Substitutions in a nanobody designed against a bacterial methyltransferase domain protein

Target, a bacterial methyltransferase domain protein: MPATPILSDTFDAILCIHVLEHIQEDRKAIHELYRILKPGGWAGISVPIRLDQKTYEDPSITLPEERERAFGETVHVRYYGYDLVDRLSEAGFHVQMYPGKEVDELSRQKYGLRDDENIFYCTKC

Starting nanobody (VHH), numbered sequentially along the chain: DVQLVESGGGLVQPGGSLRLSCAASESISDIYYMAWYRQGPGEQRELVAVIESDGKTTYADSVKGRFTISRDNAKNMVYLLMSNLRPEDTAVYYCNRLSNAPWGQGTQVTVSS

A model of the two together, with the target as the first chain:
Amino acid sequence: MPATPILSDTFDAILCIHVLEHIQEDRKAIHELYRILKPGGWAGISVPIRLDQKTYEDPSITLPEERERAFGETVHVRYYGYDLVDRLSEAGFHVQMYPGKEVDELSRQKYGLRDDENIFYCTKC
Amino acid sequence: DVQLVESGGGLVQPGGSLRLSCAASESISDIYYMAWYRQGPGEQRELVAVIESDGKTTYADSVKGRFTISRDNAKNMVYLLMSNLRPEDTAVYYCNRLSNAPWGQGTQVTVSS
């Protein structure tokens, strides 16, 4: 997609829950999240993740069955690892990781965030 | 910002053990994820182990069964007990949190016969 129509420094907060693992050019999406947030704004990002290894991605894997074996779901294009912090940091975010249980119950239900899921709180100075 | 100071590295023979320490300048009780990383000569820094505030641990495959991460929130300390050390464990070891906080000086571990 070309650049989004949204102006820079527009939103106070963005939630990006179970989105990035579907996007081939996730770094571009992360840079757009940073751009459209106001200074002092934040983004909450959650994806399926495993902390014992780096992100695995392979653009040559396109068949749904192969994707399920490689990434855990037929429509995922990567399986994130601990280096997601680095991808977020490259866009300019200050990044903190919170367990899902620290998010209030109404928000968890509204956005489908389970107690055992993690959220990356990313702030724009 | 919390400052983290690593210590306890040294020269050991293969099969030996070391215990690394990480002293935090502030309380770590509210820091949900603490981690050890390492960087070998000419290599990128890699994650070694993670410990959550409730004591749950995660290890890189290369160190499973040999390394144990622990934390003492009352003392603001994080530890890495390394056993059955191998030459490929030679690296500068860093303590950090799963965030983009500044890195400390690290502590050198050298495993050689």
């Amino acid at each position: 997609m070309p650049a989004t129509p949204i102006l820079s420094d527009t939103f106070d907060a963005i939630l990006c829950i179970h989105v990035l693992e579907h996007i081939q050019e996730d770094r571009k999406a992360i840079h757009e999240l940073y751009r459209i947030l106001k200074p002092g704004g934040w983004a909450g990002i959650s994806v399926p993740i495993r902390l014992d290894q780096k992100t695995y991605e392979d653009p040559s894997i396109t068949l749904p069955e192969e994707r399920e074996r490689a990434f855990g779901e037929t429509v995922h294009v990567r399986y994130y690892g601990y280096d997601l912090v680095d991808r977020l940091s490259e866009a300019g975010f200050h990044v903190q990781m919170y367990p899902g249980k620290e998010v209030d119950e109404l928000s968890r239900q509204k956005y489908g965030l389970r107690d055992d899921e993690n959220i990356f709180y990313c702030t724009k100075c | 910002d919390v400052q983290l100071v690593e210590s306890g590295g040294g020269l050991v023979q293969p099969g030996g053990s070391l215990r690394l320490s990480c002293a935090a300048s502030e309380s770590i009780s509210d820091i949900y994820y603490m981690a050890w990383y390492r960087q070998g000569p000419g290599e990128q820094r890699e994650l070694v182990a993670v410990i959550e505030s409730d004591g749950k641990t995660t290890y890189a495959d290369s160190v499973k069964g040999r390394f144990t991460i622990s934390r003492d929130n009352a003392k603001n300390m994080v530890y890495l007990l390394m056993s059955n050390l191998r030459p490929e464990d030679t690296a500068v070891y860093y303590c950090n949190r799963l965030s983009n906080a500044p890195w400390g000086q690290g502590t050198q571990v050298t495993v050689s016969s």

All structures and binding outcomes here are computed estimates, and none has been measured.

Incorporating L98F+S99W into the starting nanobody, the initial parent sequence, is predicted to reduce affinity sharply. In the parent, CDR3 residue Leu98 rests against target Leu51 and Met97, while Ser99 only grazes target Val85, Val95 and Gln96. The new design cannot be placed reliably on the target. Adjacent aromatic rings may be too bulky for this stretch, though either could be responsible, and neither is kept.

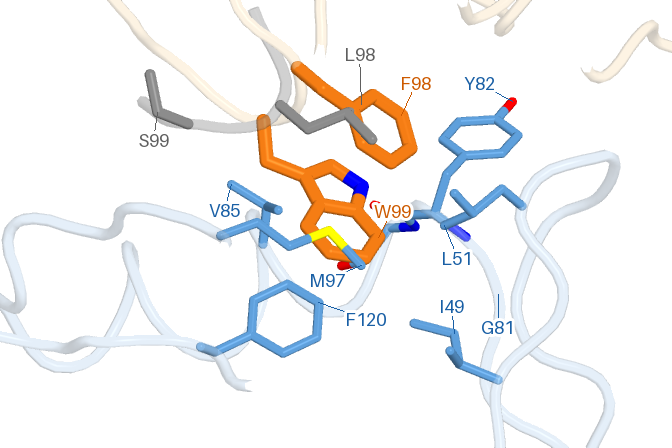
L98F+S99W laid onto the parent's pose near target Leu51, Tyr82, Val85 and Met97, with old side chains gray, new ones orange and target residues blue. Throughout, dashed lines are the polar contacts of just the one model drawn; the text follows the consensus of the predictions, so the two can differ.

When D54Y+N100S is introduced into the parent sequence, predicted binding is essentially unchanged. Binder position 54, in CDR2, just brushes target Lys101 as either residue. Asn100 in CDR3 hydrogen bonds to target Ser89 and the backbone of Phe93 and Val95, and lies against His94. The shorter serine holds only Val95, partly through a main-chain hydrogen bond. Binder Tyr32 meanwhile gains a hydrogen bond to target Lys101, which may offset the loss. The parent stays.

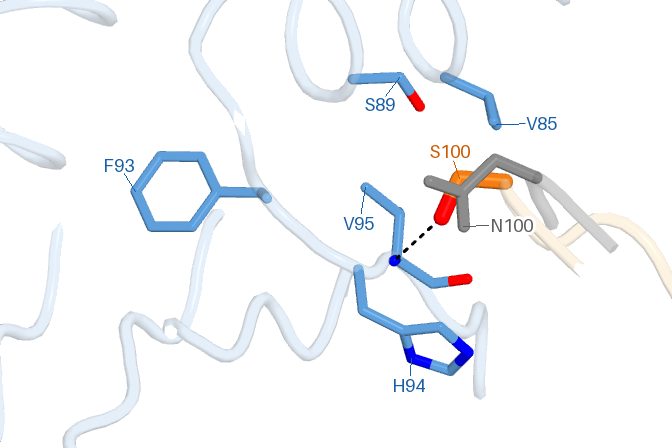
N100S beside target Ser89, Phe93, His94 and Val95.

The predicted effect of Y32R+Y33N on binding is strongly detrimental. Both substitutions are in CDR1, where Tyr32 lies against target Tyr98, Pro99 and Glu102 and hydrogen bonds to the glutamate. Binder Tyr33 contacts target Met97 and hydrogen bonds to Asn118. With both rings gone, no dependable complex emerges, suggesting that polar side chains cover this partly nonpolar patch poorly. The pair is discarded.

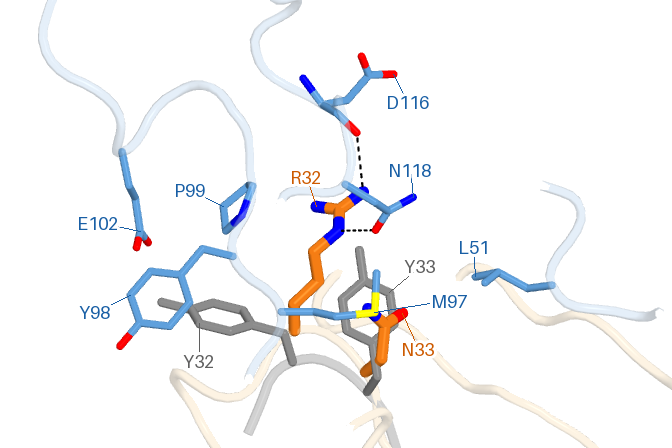
Y32R+Y33N with target Met97, Tyr98, Pro99, Glu102 and Asn118.

After Y33N+N100T, the nanobody is expected to bind much more loosely. Its position on the target becomes uncertain. Asn33 again removes the ring next to target Met97, and Thr100 lacks the amide that reaches toward target Ser89 and Phe93. Y33N is common to this design and the last, which makes it a suspect, but the threonine may also contribute. The parent is retained.

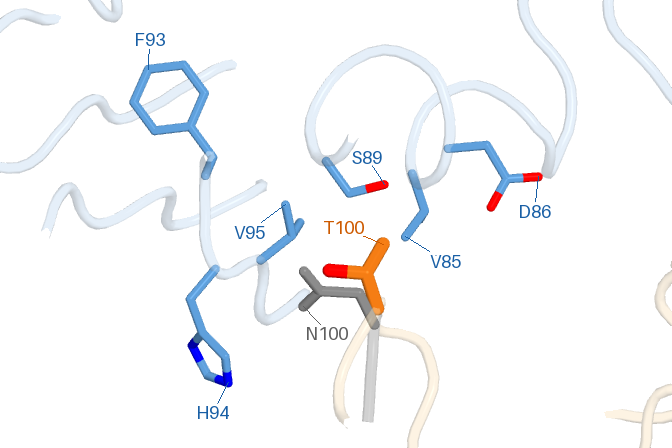
N100T among target Val85, Ser89, Phe93, His94 and Val95.

For Y33L+Y59K, the model expects binding to fall. Leucine keeps binder position 33 hydrophobic, but offers neither a flat ring for target Met97 nor a hydroxyl for Asn118. Binder Tyr59, in CDR2, has only marginal contact with target Asp52. The design has no trustworthy pose, so any attraction between the lysine and that aspartate cannot be judged. Hydrophobicity alone may not suffice at 33, and the pair is dropped.

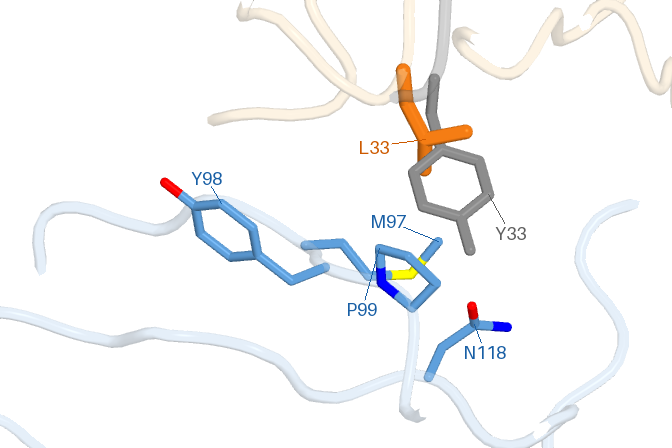
Y33L facing target Met97, Tyr98, Pro99 and Asn118.

Incorporating Y32A+D54L is predicted to reduce affinity. Alanine removes the ring that covers target Tyr98, Pro99 and Glu102, while leucine replaces a binder aspartate at the very edge of target Lys101. No clear binding arrangement results. Since position 54 has already accepted tyrosine, losing Tyr32 is the likelier cause. Neither substitution is carried forward.

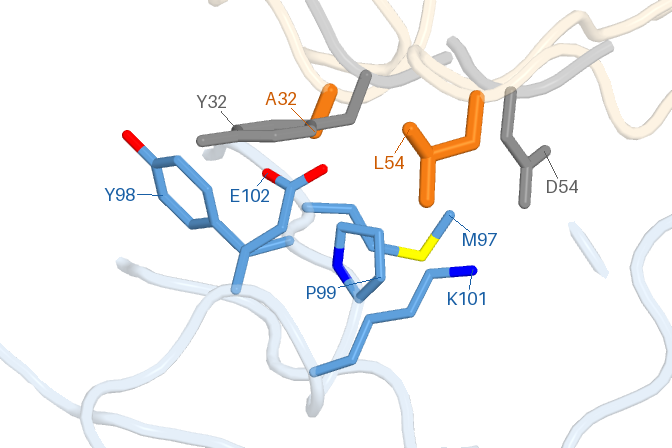
Y32A+D54L near target Tyr98, Pro99, Lys101 and Glu102.

When Y32F+Y59F is introduced, computed binding stays about level with the parent sequence. Binder Phe32 still lies against target Tyr98, Pro99 and Glu102, although it cannot form the hydrogen bond to Glu102. Phe59 skims target Asp52 as the tyrosine does. The ring therefore appears to matter more than the hydroxyl at position 32. With nothing gained, the parent remains.

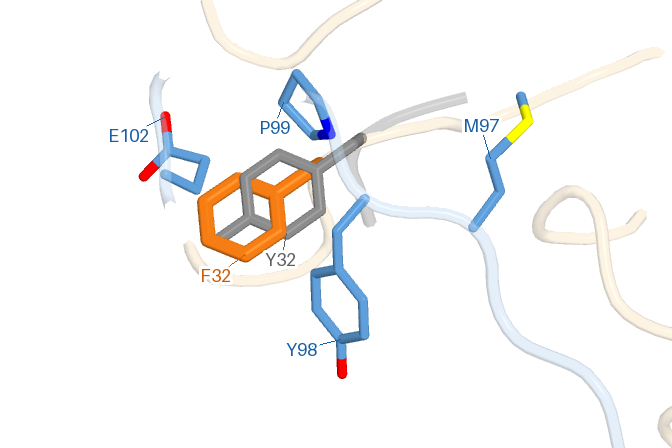
Y32F against target Tyr98, Pro99 and Glu102.

The effect of D54N+Y59F+N100G on binding is predicted to be neutral. Binder Asn54 has no consistent target contact, and Phe59 stays at the fringe of target Asp52. Gly100 gives up the asparagine's hydrogen bonds and only grazes target Val85 and Ser89. The contacts do not explain why this costs so little, but the asparagine is evidently dispensable in this setting. These substitutions are not kept.

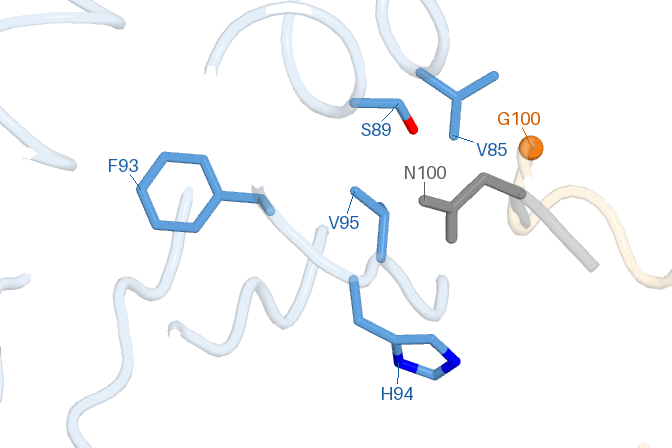
N100G next to target Val85, Ser89 and Val95.

After R97Y+L98Y, the nanobody is expected to bind more loosely. In the parent's CDR3, Arg97 makes slight contact with target Gln96, and Leu98 sits against target Leu51 and Met97. The design cannot be positioned with confidence. It is the second weaker design with a ring at binder position 98, consistent with limited room there, although losing the arginine could also matter. The parent stands.

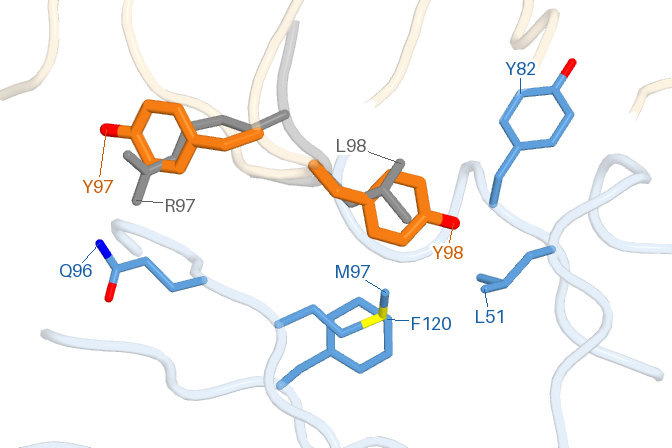
R97Y+L98Y near target Leu51, Tyr82, Gln96 and Met97.

For D30N+T57K+S99T, the model expects binding to fall steeply. Binder Asp30 in CDR1 and Thr57 in CDR2 have no stable target contacts, and Ser99 lies only lightly against target Val85, Val95 and Gln96. Even so, the design has no reliable pose. The old contacts do not account for the loss, no single substitution can be blamed, and the set is discarded.

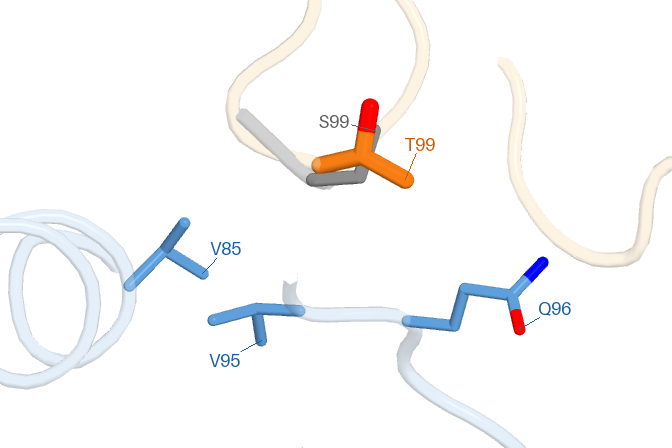
S99T beside target Val85, Val95 and Gln96.

Incorporating T58N+S99Q+N100L is predicted to reduce affinity greatly. Asparagine replaces the CDR2 threonine that sits against target Leu51 and Asp52. In CDR3, glutamine lengthens the side chain at 99, and leucine puts a nonpolar group where Asn100 bonds to target Ser89 and nearby backbone. The complex is too uncertain to read. Crowding or unsatisfied polar groups could be at fault, and the parent is unchanged.

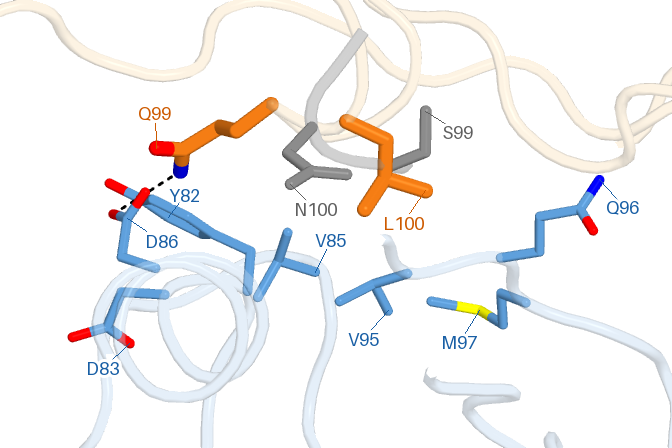
S99Q+N100L among target Val85, Asp86, Val95 and Gln96.

When Y33F+N100D is introduced into the parent sequence, predicted binding improves. Binder Phe33 loses the hydrogen bond to target Asn118 but makes broader contact, with Leu51, Met97, Tyr98, Pro99 and Asn118. Without a hydroxyl, the ring may settle more fully onto this surface. Binder Asp100 trades the bonds to target Ser89 and Phe93 for one to His94, and pairs with the main chain of Val95. Either substitution could supply the gain, and the design becomes the parent sequence.

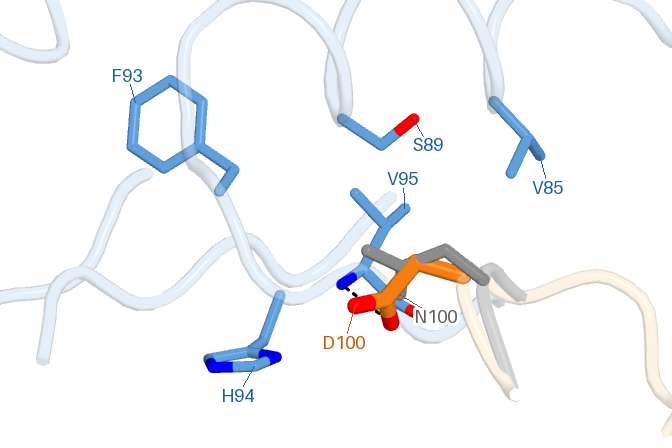
N100D with target Ser89, Phe93, His94 and Val95.

The predicted effect of L98I+A101R on binding is strongly favorable. Binder Ile98 leaves target Leu51 but stays against Met97 and now forms a main-chain hydrogen bond with it. Arg101 lies against target His94, where alanine has no steady contact, and binder Arg97 gains a backbone hydrogen bond to target Gln96. In CDR1, Tyr32 shifts from target Tyr98 and Glu102 to Lys101, and Phe33 leaves Leu51. Beta-branched isoleucine favors an extended backbone, which may help CDR3 pair with the target strand, though its share cannot be separated from the arginine's. Both enter the parent sequence.

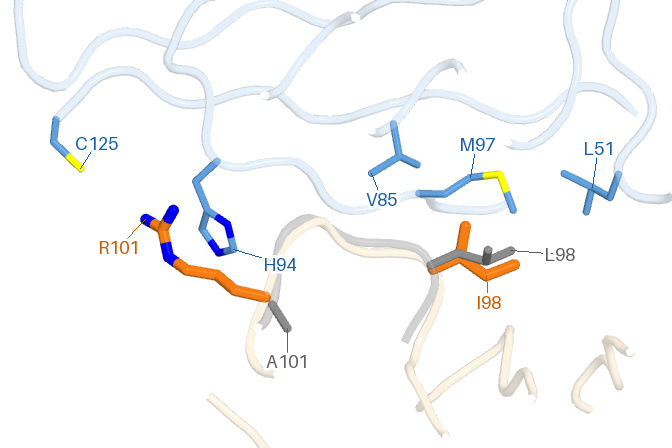
L98I+A101R near target Leu51, His94 and Met97.

After S53N+S99T+D100N, the nanobody is expected to bind tighter. Binder position 53, in CDR2, has no lasting target contact before or after. Thr99 keeps the contacts that serine has by now made with target Val95 and Gln96, and adds a hydrogen bond to His94. Asn100 gives up the aspartate's bond to His94, regains target Ser89 and Phe93, and stays paired with Val95. Binder Ile98 and Arg101 add backbone hydrogen bonds to target Gln96 and His94 respectively, while framework Leu47 loses one to target Tyr82. Closer pairing along the strand plausibly explains the gain. S99T also appeared in a much weaker design, so its surroundings seem to matter. This design becomes the parent sequence.

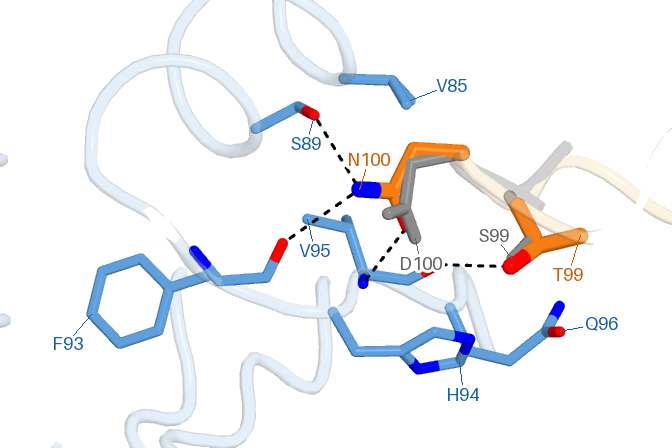
S99T+D100N alongside target Ser89, Phe93, His94, Val95 and Gln96.

For I98T+R101S, the model expects binding to fall sharply. The parent's Ile98 and Arg101 lie against target Met97 and His94 and hydrogen bond along that strand, whereas the new design has no dependable pose. Threonine is also beta-branched, but smaller and more polar, and serine lacks arginine's reach. Branching alone thus seems unable to hold this arrangement. The pair is not kept.

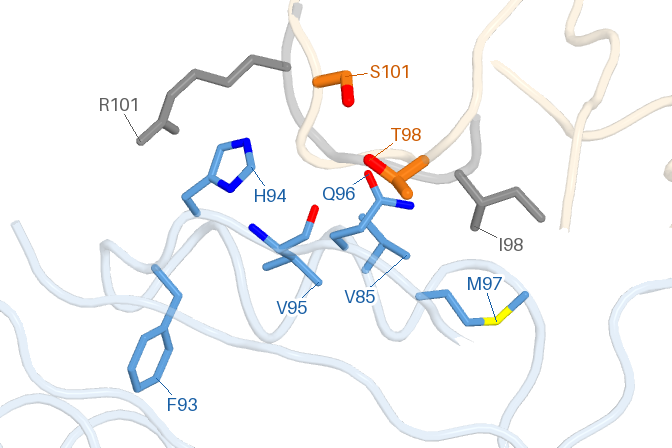
I98T+R101S laid onto the parent's pose beside target His94, Val95, Gln96 and Met97.

Incorporating I98L+R101A, which restores the starting residues, is predicted to reduce affinity greatly. Binder Leu98 still touches target Met97 but loses the backbone hydrogen bonds to it and Gln96, and Ala101 no longer holds target His94. Binder Tyr32 returns from target Lys101 to Tyr98 and Glu102, Phe33 leaves Asn118, and Leu47 recovers its bond to Tyr82. The reversal supports the value of Ile98 and Arg101 as a pair, and both stay.

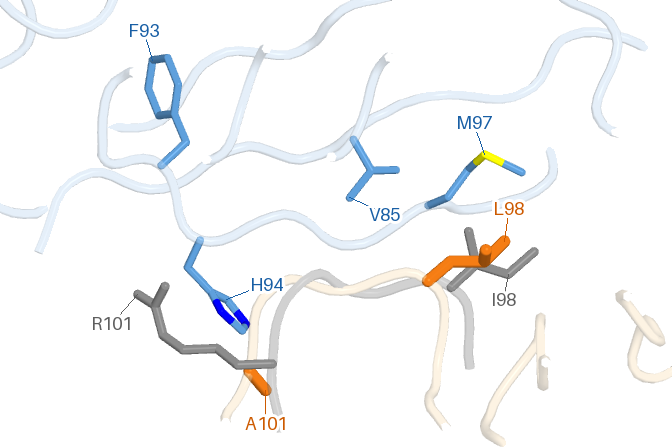
I98L+R101A near target Phe93, His94 and Met97.

The best design overall carries Y33F+S53N+L98I+S99T+A101R, with Asn100 restored. It has a confidently modelled interface and is predicted to bind far better than the starting nanobody.

Final sequence: DVQLVESGGGLVQPGGSLRLSCAASESISDIYFMAWYRQGPGEQRELVAVIENDGKTTYADSVKGRFTISRDNAKNMVYLLMSNLRPEDTAVYYCNRITNRPWGQGTQVTVSS

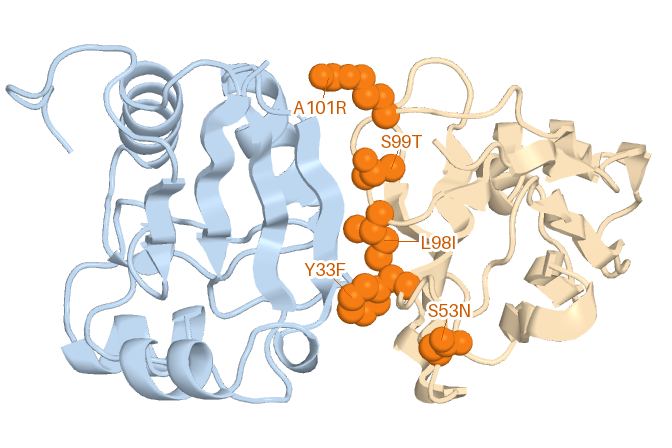
The whole final complex, with the target pale blue, the binder pale orange and side chains that differ from the start as orange spheres.

The predictions favor a binder whose CDR3, from Arg97 to Arg101, runs along the target strand from His94 to Met97 and hydrogen bonds to its backbone. The preferred combination is a branched, nonpolar isoleucine at 98 against target Met97 and a long arginine at 101 against target His94. Between them, a small polar residue such as threonine suits 99. Asparagine at 100 reaches target Ser89, although serine, glycine and aspartate are accommodated in earlier designs.

In CDR1, the predictions favor aromatic rings: tyrosine or phenylalanine at 32 near target Pro99, and phenylalanine at 33 across target Met97 to Pro99 and Asn118. The final interface also retains binder Leu47 against target Tyr82, Thr58 against target Leu51 and Asp52, and a salt bridge from Lys64 to Asp52, though their contributions are not isolated. Binder positions 54 and 59 look peripheral. Judging from substitutions made in combination, the changes to avoid are removing a ring at 32 or 33, adding bulky side chains at 98 or 99, and giving up Ile98 and Arg101 together.